# Tuning a minibinder against the molybdopterin synthase sulfur carrier subunit

The target was the sulfur carrier subunit of Pseudomonas molybdopterin synthase. Its binding site was a largely hydrophobic patch of strands and loops with a polar rim.

Target sequence: MILINYFASYRDRLNLGGEKIPLTNDLTSIEDVRQMLMARGEEWREVLGAGNLMCALNQELCQPSAAIEDFDEIAFFPPVTGG

Starting minibinder, 65 residues: SRSEIEFNILIRVIEMVIGEAKAKGSPQSVIDALEELLDLAKEKDPNMLDAHWDRLEELKKLVDQ

In silico complex, binder last:
């Protein structure tokens, strides 16, 4: 299971503060999770599709390329300045 | 809790921006405002969370000048 949090304006734009998803074999990085979430629809693509979005893994700032393991906590939030 | 996790991440981002401001030689008034924001964020008042993110964005613009 992966815990996902949506912080700052993402929480309001998605009308969702967080969720849990199953960890499947095709989800090996935060980027894989981001792409899966974006496939849900246009609103998800608009929010999470910003190339400069910020993310964290287990409360440490990181890049979307960071590898994930079962029971990890991912956070997505907008860039402070765009970059 | 989710709120506490968000505050911990906000604190990390503020610390990163303080480091950037010092490295660039930003005005002391900007650095002082960022340090004040850091102290406020550490209080973890859930009612202030969105305001803290807004203030950080405002101060980051000054750092980027």
């Amino acid at each position: 299971m992966i815990l996902i949090n949506y912080f700052a304006s993402y929480r309001d734009r998605l009308n969702l503060g967080g969720e849990k998803i199953p960890l499947t074999n095709d989800l090996t990085s935060i980027e894989d999770v981001r792409q899966m979430l974006m496939a849900r629809g246009e609103e998800w693509r608009e929010v999470l599709g910003a190339g400069n979005l910020m993310c964290a893994l287990n409360q440490e700032l990181c890049q979307p390329s960071a590898a994930i393991e079962d029971f990890d906590e991912i956070a997505f939030f907008p860039p402070v300045t765009g970059g | 809790s989710r709120s506490e996790i968000e505050f911990n991440i906000l604190i990390r981002v503020i610390e990163m921006v303080i480091g950037e401001a010092k490295a660039k030689g930003s005005p002391q008034s900007v650095i002082d405002a960022l340090e004040e924001l850091l102290d406020l964020a550490k209080e973890k008042d859930p009612n202030m969370l969105d305001a803290h993110w807004d203030r950080l964005e405002e101060l980051k613009k000054l750092v980027d000048q």

All structures and binding outcomes here were predicted by computation, and none was measured.

Initially, the binder's helix 1 laid Ile9 and Val13 across target Phe7, Ala56, Leu61 and Phe77, while its Glu6 and Arg12 formed salt bridges with target Arg11 and Glu60. From helix 3, Trp53 met target Ala8 and Phe77, and Leu56 and Lys60 met target Val80. Each step was compared with the reference, the best design up to that point.

1. Arg2Asn in the binder was predicted to leave binding as it was. This loop arginine had hydrogen-bonded to target Asn5 and rested against Phe7 and Gly17. Asparagine kept only the hydrogen bond, while binder Asp64 reached target Gly82, possibly offsetting the loss. The start remained the reference.

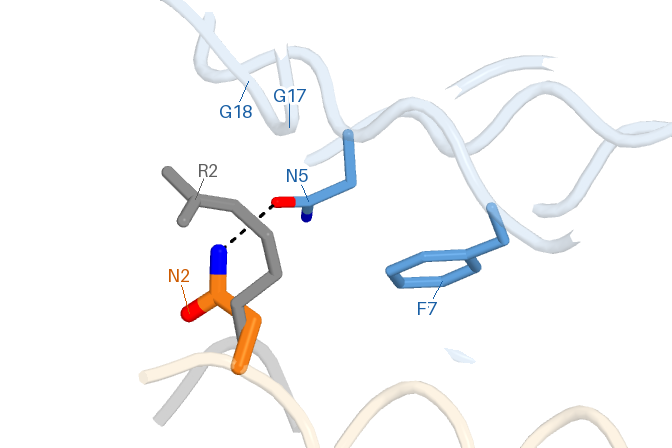
Arg2Asn, with the old side chain gray, the new one orange, and target Asn5, Phe7, Gly17 and Gly18 blue. These views use one predicted model apiece and draw its polar contacts as dashes; some don't hold up in repeat predictions, and the text doesn't count them.

2. The Leu49Tyr variant's engagement with the target likely faded. Leucine, in helix 3, had only grazed target Arg11, and the variant could not be placed reliably, so the contacts left the decline unexplained. Leucine stayed.

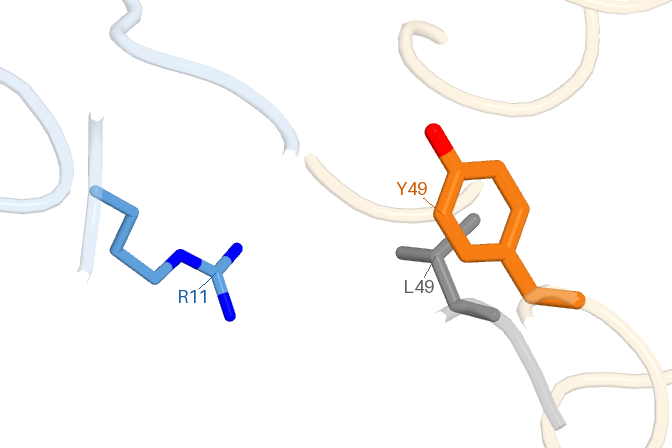
Leu49Tyr beside target Arg11.

3. The Arg2Gln + Glu6Leu variant was expected to bind far more weakly than the reference and was dropped. No dependable pose emerged. Binder Glu6 had touched target Phe7, hydrogen-bonded to the Ala8 backbone and paired with Arg11. Leucine can make neither polar interaction, a plausible cause, although replacing binder Arg2 may have contributed.

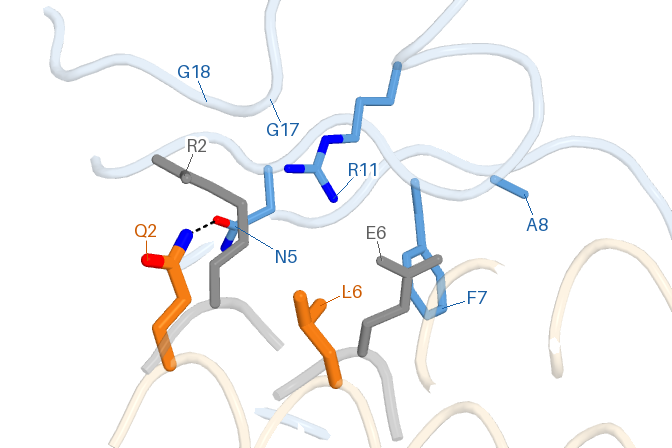
Arg2Gln + Glu6Leu with target Asn5, Phe7, Ala8 and Arg11.

4. With Glu57Asn, the binder was modelled to grip the target better. The helix 3 glutamate had brushed target Val80, whereas asparagine lightly touched Pro79, Val80 and Thr81. Binder Arg12 also gained a hydrogen bond to the target's Gln59 backbone. A neutral amide may be cheaper than a charge to shield from water beside this mostly nonpolar loop. The variant became the reference.

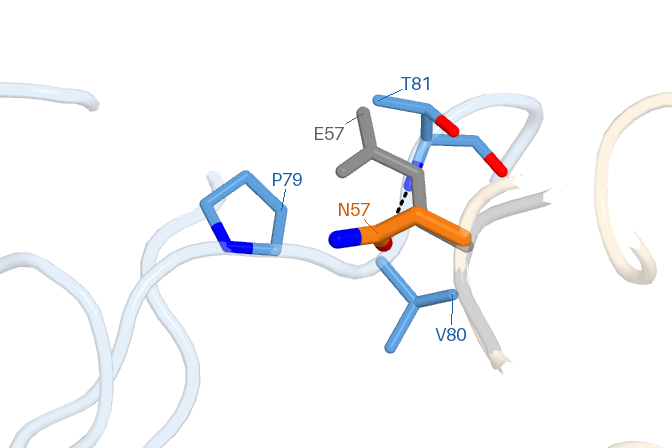
Glu57Asn near target Pro79, Val80 and Thr81.

5. Val13Leu + Asp64Gln gave a worse predicted binder and was set aside. Leucine kept valine's contacts with target Leu61 and Phe77 and added Met54 and Val80. In helix 3, glutamine bonded to the target's Gly82 backbone, where aspartate had skimmed Thr81. Binder Met16 gained target Leu61, but binder Arg2 lost its Phe7 contact and Gly17 hydrogen bond. Extra contact thus did not ensure a better fit, and neither mutation could be blamed alone.

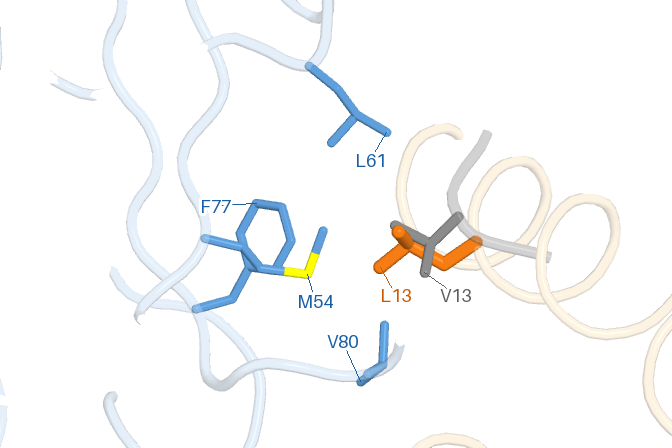
Val13Leu among target Met54, Leu61, Phe77 and Val80.

6. Arg2Lys + Val13Phe in the binder was computed to weaken binding greatly, and the reference stood. The variant had no trustworthy pose. An aromatic ring may have been too large for valine's place against target Leu61 and Phe77, though lysine might also have disturbed arginine's contacts with target Asn5, Phe7 and Gly17.

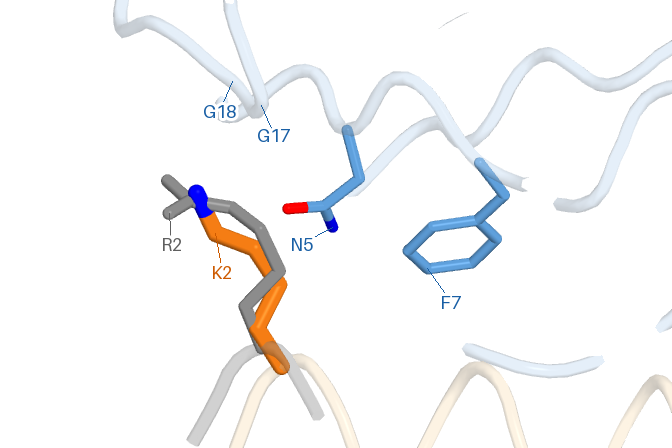
Arg2Lys with target Asn5, Phe7, Gly17 and Gly18.

7. The Ile9Thr + Trp53Lys variant's predicted engagement fell sharply, and its placement was uncertain. Isoleucine had lain against target Phe7, Ala56, Gln59 and Phe77, and tryptophan against Ala8 and Phe77. Bringing a hydroxyl and a charge onto this hydrophobic centre probably undermined it, with each mutation's share unknown. Neither was kept.

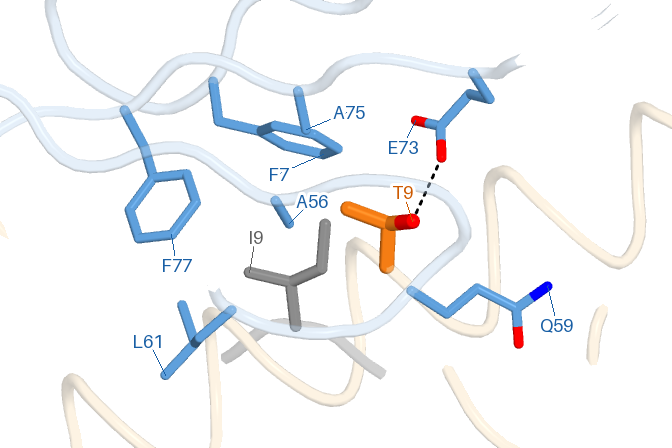
Ile9Thr facing target Phe7, Ala56, Gln59 and Phe77.

8. The Arg2Asn variant, now carrying Asn57, was expected to bind on par with the reference and was not adopted. Arginine's hydrogen bonds to target Asn5 and Gly17 and its packing against Phe7 gave way to glancing contacts. This suggested that the binder's loop position contributed little.

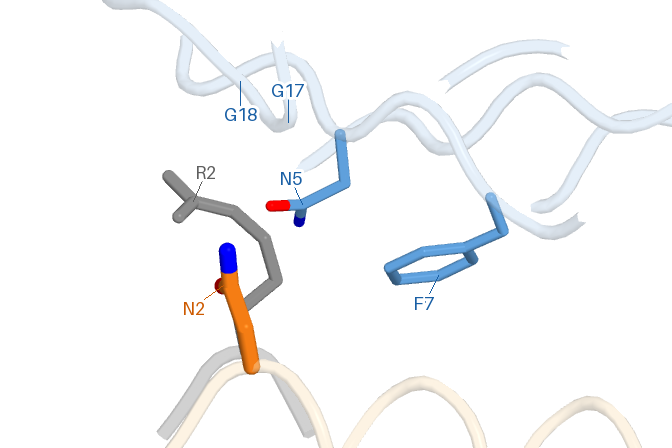
Arg2Asn near target Asn5, Phe7, Gly17 and Gly18.

9. With Ile5Ala, the binder's modelled grip stayed about the same. The smaller helix 1 side chain still met target Gln59 but no longer reached Phe7, which binder Arg2 also released. Isoleucine's bulk therefore seemed dispensable here, but the reference was unchanged.

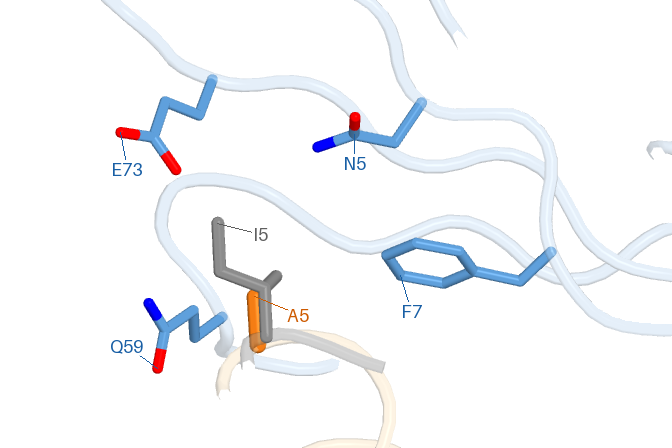
Ile5Ala with target Asn5, Phe7, Gln59 and Glu73.

10. Glu43Gln brought no predicted change in binding and was not carried forward. Neither side chain at this helix 2 position made lasting contact with the target, which probably explained why the charge made no difference.

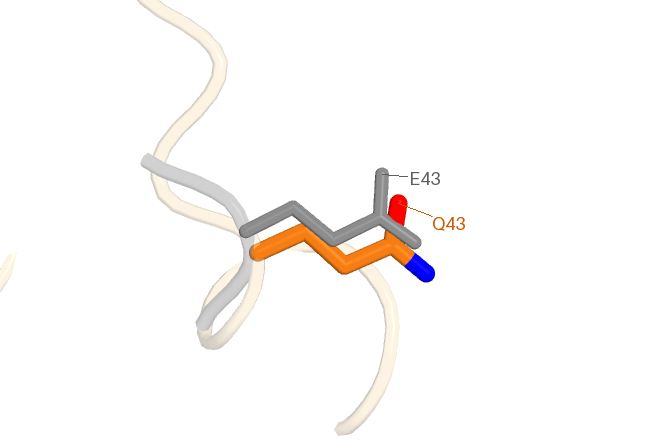
Glu43Gln, with no target residue close enough to be drawn.

11. Ile9Val in the binder was predicted to strengthen binding. Valine, smaller by a methylene group, retained the contacts with target Phe7, Ala56, Gln59 and Phe77, while binder Arg2 and Ile5 drew away from Phe7. It may have let helix 1 sit more comfortably on the hydrophobic centre, though no new contact accounted for the gain. Val9 joined Asn57 in the reference.

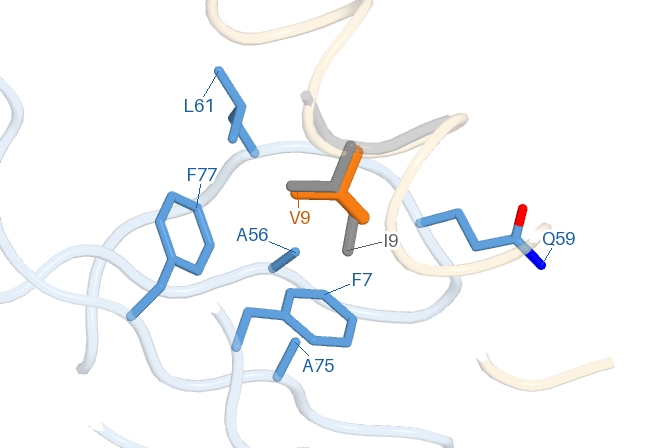
Ile9Val facing target Phe7, Ala56, Gln59 and Phe77.

12. The Ile5His variant's engagement likely weakened, so isoleucine stayed. Both residues lay against target Gln59 and Glu73, and histidine added a hydrogen bond to Glu73. That bond may not have repaid the cost of fitting a rigid, polar ring at the rim.

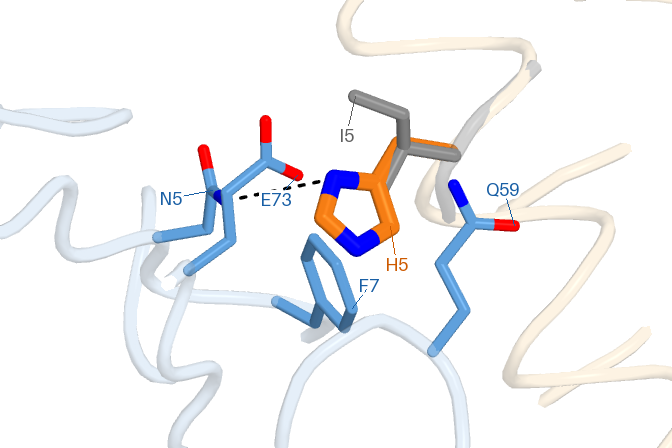
Ile5His beside target Asn5, Phe7, Gln59 and Glu73.

13. The Arg12Asn variant was expected to bind more weakly than the reference. Arginine had stretched along target Glu60 and Leu61 and formed a salt bridge with Glu60, whereas the short, neutral asparagine only bonded to the Gln59 backbone. Losing both charge and reach was the probable cost, and arginine was retained.

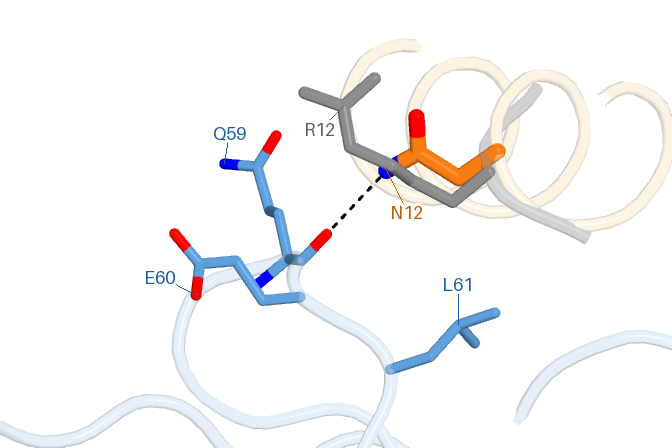
Arg12Asn with target Gln59, Glu60 and Leu61.

14. With Leu56His, the binder was modelled to grip the target far worse. Both helix 3 side chains touched target Val80, so the difference presumably lay in their chemistry: a valine offers histidine's ring nitrogens nothing to replace their hydrogen bonds with water. Leucine was kept.

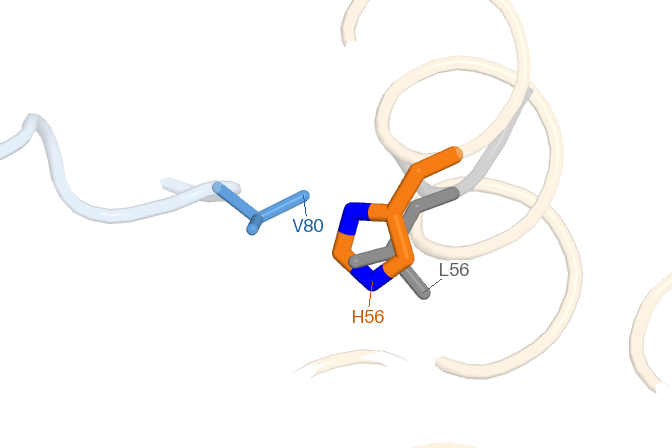
Leu56His beside target Val80.

15. Lys60Trp made a worse predicted binder and was discarded. Tryptophan met target Val80 and Thr81 just as lysine had, so the contacts gave no clear reason. A flexible chain may suit this target loop better than a broad ring.

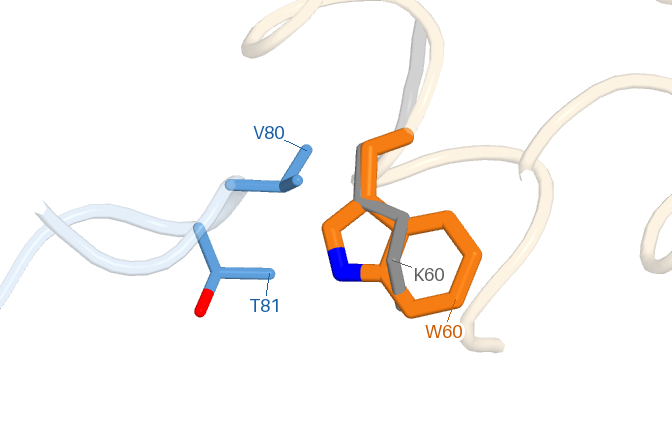
Lys60Trp near target Val80 and Thr81.

16. Ile5Ser + Lys61Ala in the binder was computed to strengthen binding. Serine stayed against target Gln59 and traded isoleucine's packing with Glu73 for a hydrogen bond. In helix 3, alanine settled against target Gly82, where lysine had made no stable contact. Binder Asn8 gained packing with target Gln59, and binder Arg2 lost it with target Gly17. Smaller side chains may have allowed a closer fit, but neither mutation was tried alone. Both entered the reference.

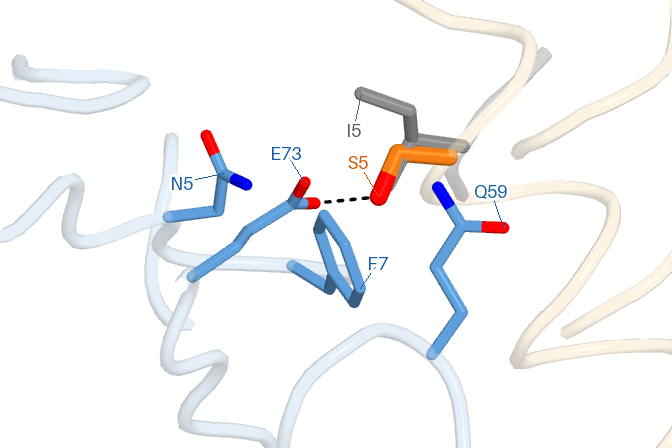
Ile5Ser with target Asn5, Phe7, Gln59 and Glu73.

17. The Glu6Trp variant's predicted engagement dropped steeply, and it was rejected. Tryptophan spread over target Phe7, Ala56, Gln59, Glu73, Ile74 and Ala75 and hydrogen-bonded to Glu73, but gave up glutamate's links to Ala8 and Arg11. The binder shifted: its Val17, Asp50 and Trp53 found new packing, while its Ser5 and Asn8 lost their hydrogen bonds. The added surface apparently could not replace the polar anchors.

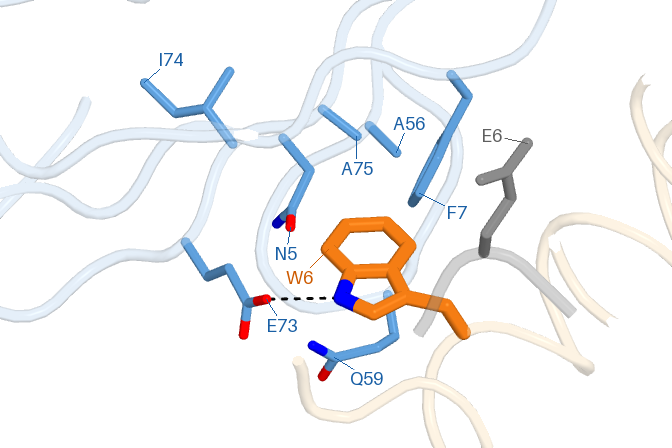
Glu6Trp among target Phe7, Ala56, Gln59, Glu73, Ile74 and Ala75.

The best design overall carried Ile5Ser + Ile9Val + Glu57Asn + Lys61Ala. It was predicted to bind far better than the start, with a confidently modelled interface in which binder Asn57 hydrogen-bonded to the target's Thr81 backbone and binder Met16 lay against target Met54 and Leu61.

Final sequence: SRSESEFNVLIRVIEMVIGEAKAKGSPQSVIDALEELLDLAKEKDPNMLDAHWDRLNELKALVDQ

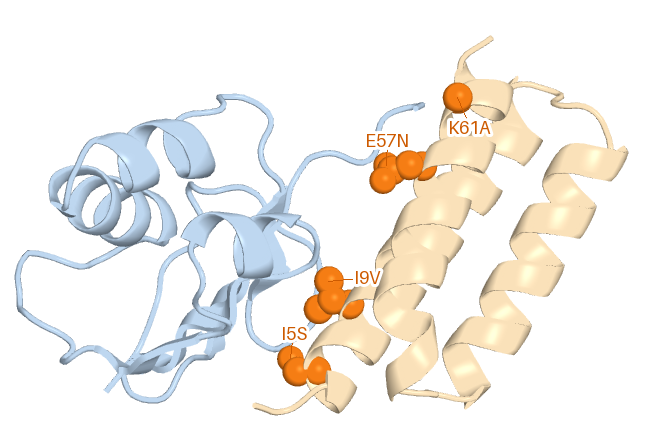
The final complex, with the target pale blue, the binder pale orange and side chains that differ from the start as orange spheres.

The predictions favored a hydrophobic centre of well-matched size: binder Val9 and Val13 over target Phe7, Leu61 and Phe77, binder Trp53 on target Ala8 and Phe77, and binder Leu56 on target Val80. Support for Val13 and Trp53 came only from contacts and paired mutations. Around that centre, they favored an acid at binder position 6 for target Arg11 and a long, positive side chain at 12 for target Glu60. At the binder's edges, they preferred a neutral amide at 57, lysine at 60, and serine at 5 together with alanine at 61. They disfavored polar groups on the hydrophobic patch, loss of either of those salt bridges, and bulky rings at binder positions 5, 6, 49 and 60, and probably 13, even where a ring added contacts.